Client: A histidine on one of the target's helices sits among several binder side chains, and I want to understand the site around it. The target is D-dopachrome decarboxylase from Neoheterodontei, and the binder is a nanobody.

The target sequence is: MPLCFIYTNLKSECFGEDFEENFISCLADTLSKPKDRITVILNAGSRMTYAGEKQDGVLCQIHSIGVFDQERNPDYFHKLCSWLSAETKLEPSRITLQFIDLPAHMVKKGL

The starting nanobody is: EVQLVESGGGLVQPGGSLRLSCTASGMIFSIFSMGWYRQAPGNQRELAATISSSGIPVYADSVKGRFTISRDKNTVYLQMNSLKPEDTAVYYCHLVEDLGDGSWLFYWGQGTQVTVSS

The predicted pose of the binder on its target:
């Protein structure tokens, strides 16, 4: 079950009403996961410094089981960073992606 | 130092075509991606198209189906077809260098003007 946390000091108004659904579609295609297994949480308007500076930035953390490795991650980063750059109008240097690989036993859906 | 030199901009009528090129020179450890951003007057610089070292392209929605990005070694091309007045902008070449130690460097060209008008 992919779980994506987005933290940004960009205001909520910078994001369209459908941003989360559109990003879920991008993640589903990129990670080869079903859309109904993906959760996106957007934390807009956060107080943050980005790369040691008080400028606009996005931090995107993606947790998933069995999709992240050294061979596949570069293409994931390219697709996701480019999508976020287009959507937020931020230069790629302002976007940080963190990929967190999870063992299957570390994630459970409640009954 | 890595330098990016763009060419191929100009004035074209609506519906016309242009082909941009950008060549990277200097000592480059490894190219992660190259691409094009554009900036219209009064707007932020925004993504038009990028292509990874493995050949995977990404396009902004506003250019999908009309623009084609391609790369040959240190040169990236943008074929722009069915041009619209909304495509008028300065187009900046962009390169991401992978240094191999978990760090990246980002480079920008000087920009080339594309103007679409009657």
């Amino acid at each position: 079950m992919p779980l994506c946390f987005i933290y940004t000091n960009l205001k909520s108004e910078c994001f369209g009403e459908d941003f989360e659904e559109n990003f879920i579609s991008c993640l589903a295609d990129t990670l080869s996961k079903p859309k109904d297994r993906i959760t996106v949480i957007l934390n807009a308007g956060s107080r943050m410094t980005y790369a040691g500076e008080k400028q606009d930035g996005v931090l995107c953390q993606i947790h998933s089981i069995g999709v992240f490795d050294q061979e596949r991650n570069p293409d994931y980063f390219h697709k996701l960073c480019s999508w976020l750059s287009a959507e937020t109008k931020l230069e790629p240097s302002r976007i940080t992606l963190q990929f967190i690989d999870l063992p299957a036993h570390m994630v459970k859906k409640g009954l | 130092e890595v330098q990016l030199v763009e060419s191929g901009g100009g004035l074209v009528q609506p519906g016309g075509s242009l082909r941009l090129s950008c060549t990277a020179s200097g000592m480059i450890f490894s190219i992660f991606s190259m691409g094009w951003y554009r900036q219209a007057p009064g707007n932020q610089r925004e993504l038009a198209a990028t292509i990874s070292s493995s050949g995977i392209p990404v396009y902004a929605d506003s250019v999908k189906g009309r623009f084609t990005i391609s790369r040959d070694k240190n040169t990236v091309y943008l074929q722009m077809n069915s041009l619209k007045p909304e495509d008028t902008a300065v187009y900046y070449c962009h390169l991401v260098e992978d240094l191999g130690d978990g760090s990246w460097l980002f480079y920008w060209g000087q920009g080339t003007q594309v103007t679409v008008s009657s």

Consultant: That histidine is H78, with residues numbered sequentially along each chain rather than by an antibody scheme. Every structure and binding outcome here is computed, not measured.

The nanobody's CDR1 and CDR2 meet the target's helical stretch from P74 to S82, while CDR3 reaches the target's F77 and the loop carrying P92 and S93. The framework takes part too: the binder's Y37 hydrogen-bonds to the target's S85, and its E46 forms a salt bridge with K89. Each mutant is compared with the baseline, the best design so far.

Client: The first mutant is F29S+S33W+I56T. In the binder's CDR1, F29 has no steady contact and S33 only grazes the target's H78. In CDR2, I56 lies against the target's D75, H78 and K79, with a backbone hydrogen bond to H78. How does it fare?

Consultant: It scores far above the starting design and becomes the baseline, with all three replacements. W33 rests against the target's F77, H78 and C81, T56 only brushes its old partners, and S29 stays out of contact. The binder's T50 gains a hydrogen bond to H78, while its S52 and S54 lose theirs to H78 and D75. The broad indole ring is a plausible source of the gain, but this mutant cannot separate the three.

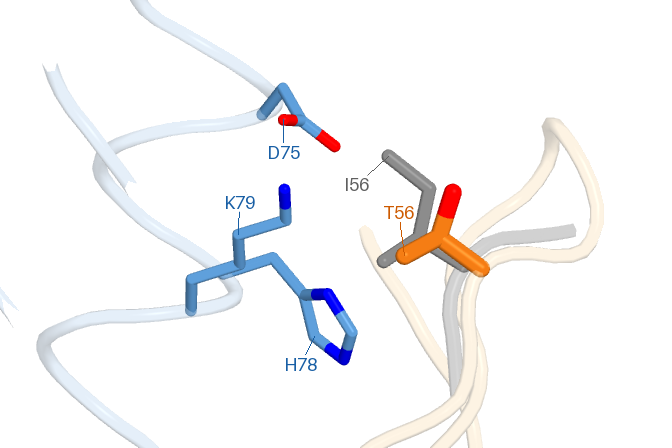
The binder's I56T beside the target's D75, H78 and K79, with the old side chain gray, the new one orange and target residues blue. These views use one predicted model apiece and draw its polar contacts as dashes; the text goes by what most predictions agree on, which may be fewer bonds.

Client: The binder's S52, in CDR2, sits against the target's H78. What does S52T do?

Consultant: It is predicted to impair binding. Threonine still touches H78 and keeps a hydroxyl, so I infer that its extra methyl group is awkward in this space.

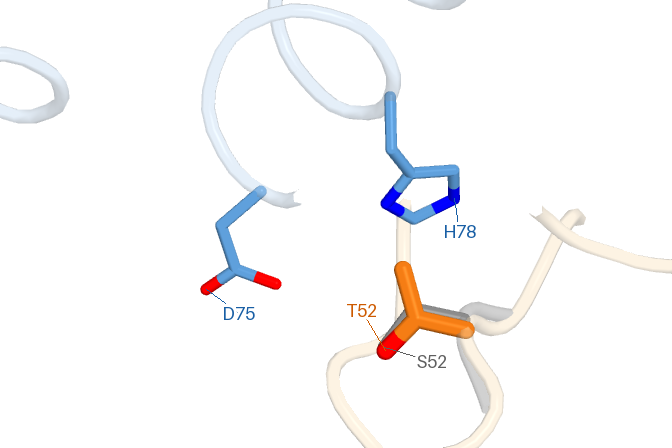
S52T with the target's D75 and H78.

Client: And S52K, which trades that same serine beside H78 for a long, positive side chain?

Consultant: That mutant scores far below the baseline. Lysine reaches the target's D75 as well as H78, but forms no salt bridge. A nearby opposite charge probably cannot pay for fitting in so much side chain.

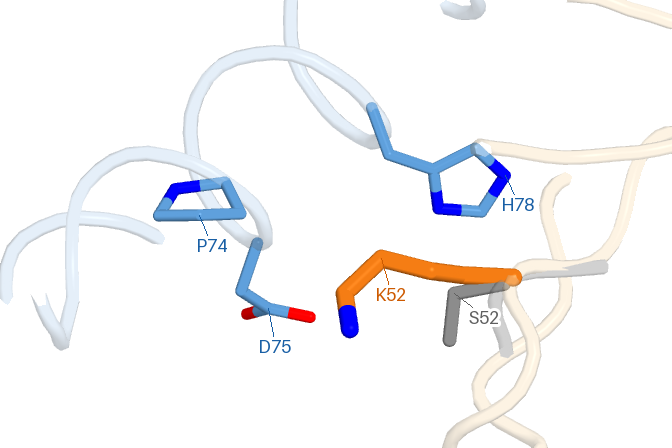
S52K with the target's P74, D75 and H78.

Client: In CDR1, the binder's F32 leans on the target's P74 and F77. What about F32Y?

Consultant: Predicted binding is essentially unchanged, and the baseline keeps F32. Tyrosine meets the same residues, which suggests that the ring does the work and the hydroxyl adds little.

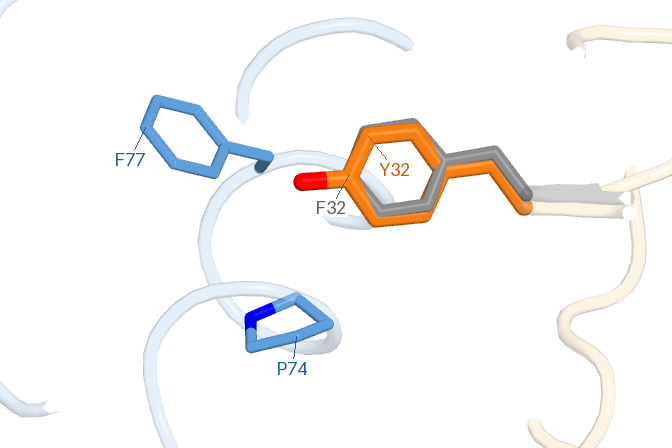
F32Y with the target's P74 and F77.

Client: Next is W33L, replacing the tryptophan that covers the target's F77, H78 and C81.

Consultant: It is a far poorer predicted binder, with no reliable placement on the target. Hydrophobicity alone seems insufficient here, since leucine lacks the wide, flat face that can span those residues.

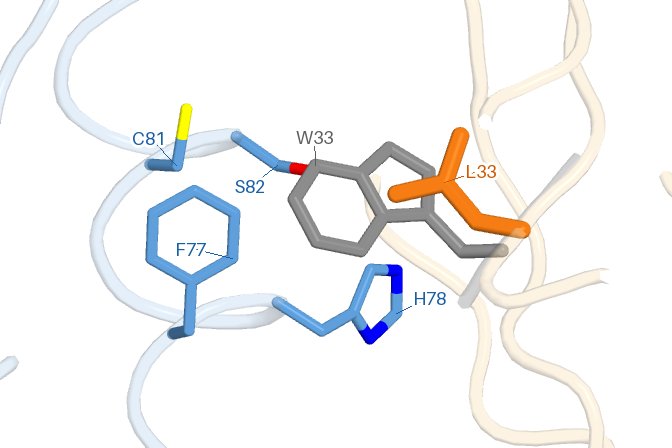
W33L with the target's F77, H78, C81 and S82.

Client: How does S52V compare, with a nonpolar branch in place of the serine next to the target's H78?

Consultant: It scores below the baseline, although valine keeps the H78 contact. Valine and threonine have similar shapes and both fall short, which points to bulk more than to the missing hydroxyl.

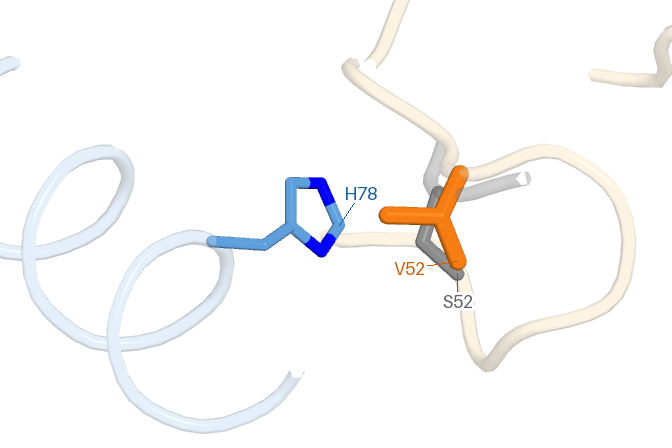
S52V with the target's H78.

Client: Consider F32H+W33S+I51F. The binder's F32 contacts the target's P74 and F77, W33 contacts F77, H78 and C81, and I51 in CDR2 just skims H78.

Consultant: Together they are predicted to impair binding severely, and the nanobody has no dependable position. Losing tryptophan could be enough, given W33L, but the effects of the other two replacements cannot be separated out.

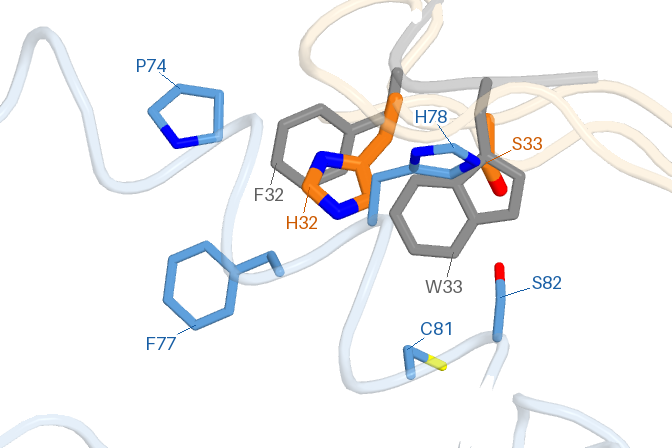
W33S and F32H, laid onto the baseline's pose, with the target's P74, F77, H78, C81 and S82.

Client: What about W33A alone, leaving a methyl group where the ring meets the target's F77, H78 and C81?

Consultant: It scores far below the baseline, and the arrangement of the complex becomes uncertain. Alanine is too small to cause crowding, so the likely cost is the lost contact surface.

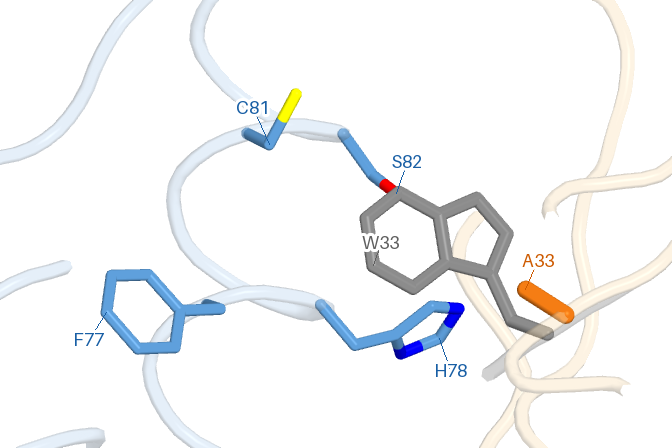
W33A with the target's F77, H78, C81 and S82.

Client: S52L puts a longer hydrophobic side chain in place of the serine against the target's H78. What follows?

Consultant: This is a much poorer predicted binder, without a trustworthy docked structure. Threonine and valine cost something at this position, and the longer lysine and leucine cost more. I read that as a tight space best suited to serine.

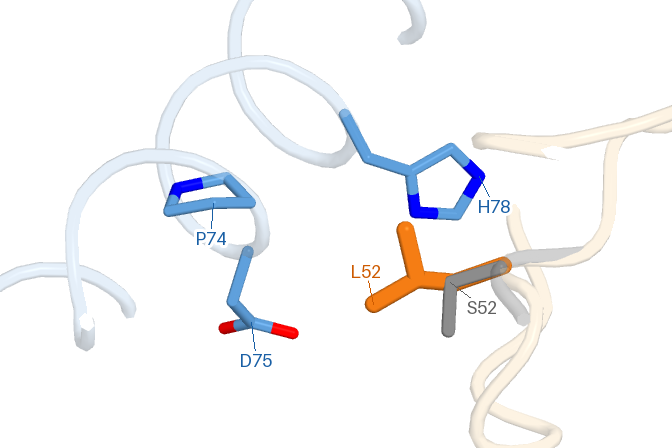
S52L with the target's P74, D75 and H78.

Client: Over in CDR3, the binder's F106 rests on the target's P92 and S93. What does F106T do?

Consultant: It is predicted to improve binding, so T106 joins the baseline. Threonine has only glancing contact with that loop, but the binder's V96 now meets P92, its W104 hydrogen-bonds to the P92 backbone, and its S54 regains the bond to D75. The binder gives up a salt bridge from R45 to the target's E91 and a contact from W108 to P92. Removing the ring may let the rest of CDR3 settle closer.

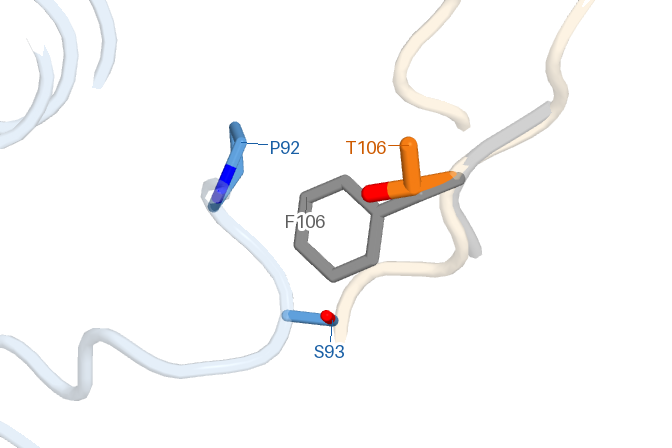
F106T with the target's P92 and S93.

Client: The binder's H94, at the base of CDR3, also touches the target's P92. How does H94L fare?

Consultant: It scores above the baseline and is carried forward. Leucine keeps the same partner, so the difference is probably chemical: proline's nonpolar ring suits a hydrocarbon neighbor better than a polar imidazole.

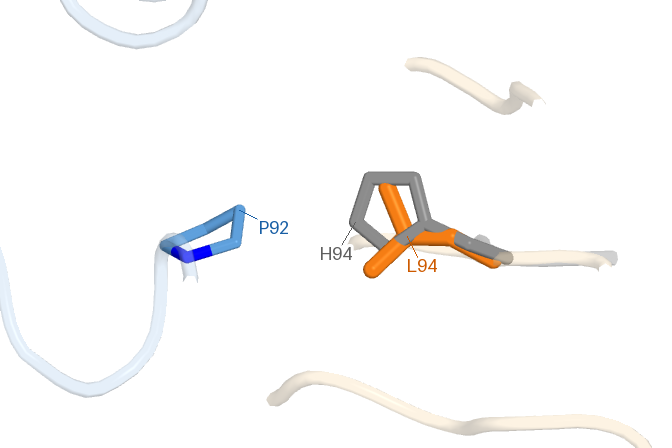
H94L with the target's P92.

Client: Then comes V58P, in CDR2, where the valine lies along the target's K79 and S82.

Consultant: It scores about level with the baseline, so V58 stays. Proline contacts the target's H78 and S82. The binder's S52 gains a hydrogen bond to H78 while its S54 loses the one to D75, and these shifts may offset each other.

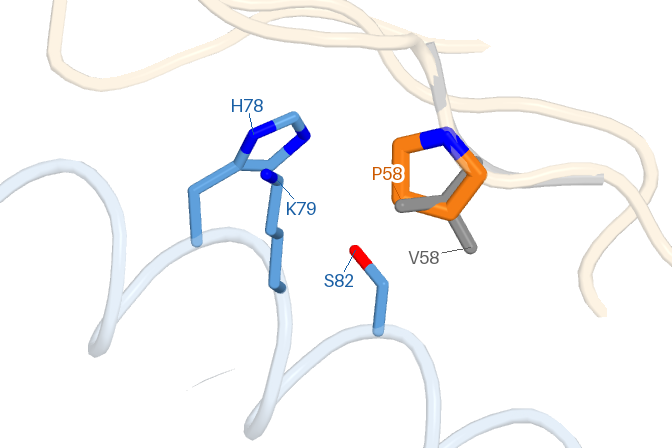
V58P with the target's H78, K79 and S82.

Client: What about T106Y, where the binder's threonine lightly touches the target's P92 and S93?

Consultant: The mutant is a poorer predicted binder. Tyrosine presses against both residues, but the binder loses its contacts from V96 to P92 and from W104 to C81, along with the S54 bond to D75. Its D61 also comes near the target's E87, a like charge. As with phenylalanine, a ring here seems to make its own contacts at its neighbors' expense.

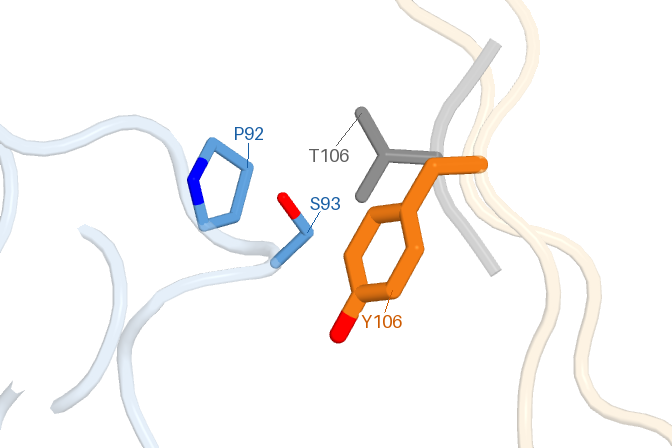
T106Y with the target's P92 and S93.

Client: The binder's T50, in CDR2, hydrogen-bonds to the target's H78 and S82. What happens with T50I?

Consultant: It scores far below the baseline, and no binding arrangement is predicted with confidence. Isoleucine has no hydroxyl to make those bonds and is also larger, so both changes may contribute.

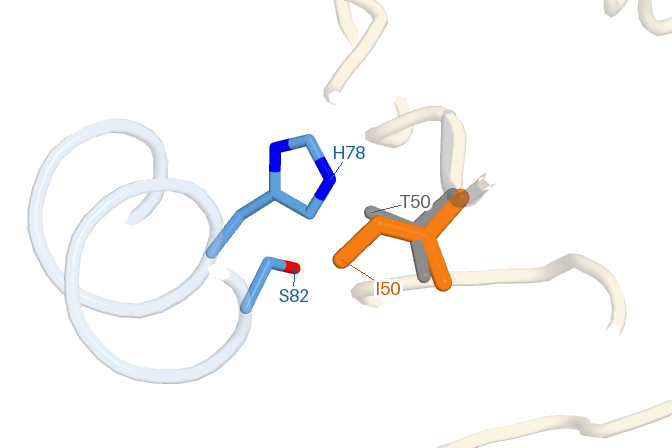
T50I, laid onto the baseline's pose, with the target's H78 and S82.

Client: Take W33S+L94H+L105K. The binder's W33 covers the target's F77, H78 and C81, L94 meets P92, and L105 in CDR3 has no lasting contact.

Consultant: The combination is predicted to impair binding greatly, and the nanobody's placement is unresolved. It removes the tryptophan and reverses the favorable H94L, so the drop can be explained without L105K, whose own effect is unknown.

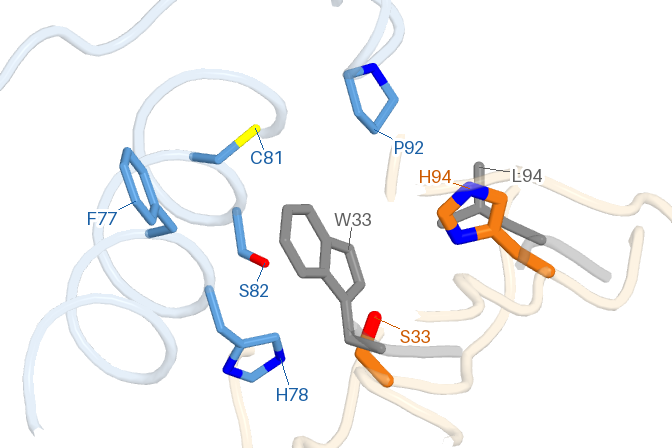
W33S and L94H with the target's F77, H78, C81, S82 and P92.

Client: And W33V, with a compact branched side chain replacing the ring against the target's F77, H78 and C81?

Consultant: It is a far poorer predicted binder. Valine retains only H78, which the binder's F32 now touches as well. The binder's L94 and V96 lose P92, its S54 loses the D75 bond, and its D61 approaches the target's similarly charged E87. These distant changes suggest that tryptophan helps seat the whole nanobody.

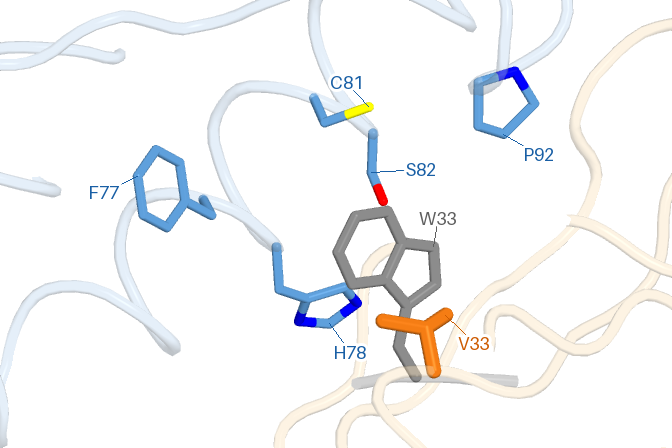
W33V with the target's F77, H78, C81, S82 and P92.

Client: F32R+W33G+S52Y changes three binder residues: F32 on the target's P74 and F77, W33 on F77, H78 and C81, and S52 on H78. What is the result?

Consultant: It scores far below the baseline, and the nanobody sits in a different pose. R32 forms a salt bridge with the target's D56 and touches K89, while G33 has no stable partner. Y52 lies against the target's K89, L90 and E91, hydrogen-bonding to S85 and to the backbones of S85 and L90. Those contacts apparently do not make up for the original fit, though no single replacement can be assigned the loss.

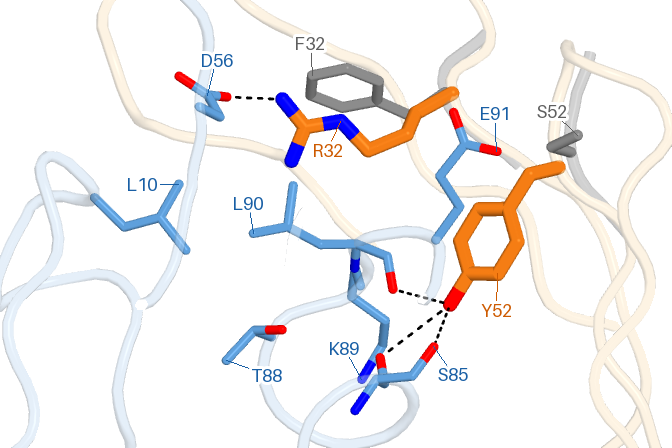
S52Y and F32R, with the baseline binder laid onto the new pose, beside the target's L10, D56, S85, T88, K89, L90 and E91.

Client: What of I51Q, at the CDR2 isoleucine that only skims the target's H78?

Consultant: Predicted binding hardly moves, and the baseline keeps I51. Glutamine is equally marginal at H78, which may explain the tolerance. The binder's S54 loses its bond to D75 without evident cost.

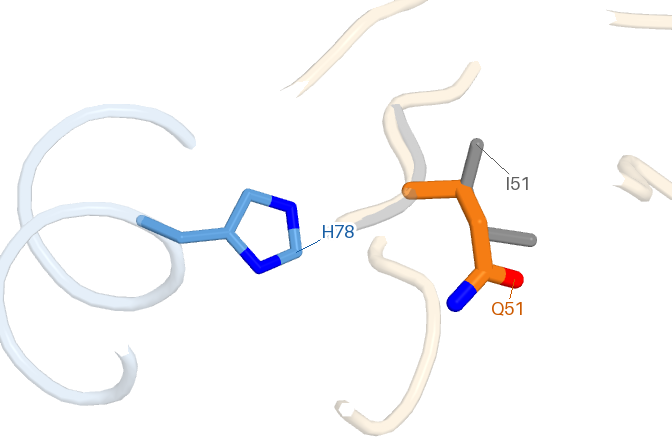
I51Q with the target's H78.

Client: Which design comes out best overall?

Consultant: The one carrying F29S+S33W+I56T+H94L+F106T. It scores far above the starting nanobody, and its interface is predicted with confidence.

Its sequence is: EVQLVESGGGLVQPGGSLRLSCTASGMISSIFWMGWYRQAPGNQRELAATISSSGTPVYADSVKGRFTISRDKNTVYLQMNSLKPEDTAVYYCLLVEDLGDGSWLTYWGQGTQVTVSS

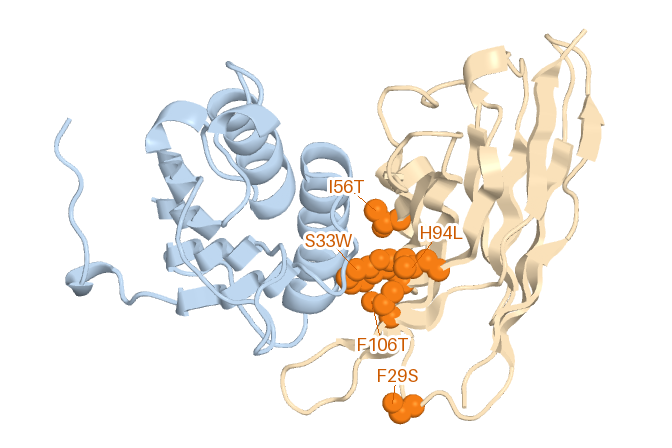
The whole final complex, with the target pale blue, the binder pale orange and the side chains that differ from the start as orange spheres.

Client: So what does this target want from a binder?

Consultant: On the helix, the predictions favor tryptophan at binder position 33, spanning the target's F77, H78 and C81. They favor threonine at 50, hydrogen-bonding to H78 and S82, and a small serine at 52. Phenylalanine or tyrosine serves at 32, against P74 and F77.

Around the target's P92, they favor leucine at binder position 94 and a compact threonine at 106, which seems to leave room for the binder's V96 and W104. The framework's Y37, E46, L47 and W108 also make contact, though no replacement tests them. Binder positions 51 and 58 tolerate the replacements tried, and the S54 bond to the target's D75 appears dispensable.

The changes to avoid, by these predictions, are shrinking W33, enlarging S52, replacing the polar T50 with a bulkier hydrophobic residue, and putting an aromatic ring at 106.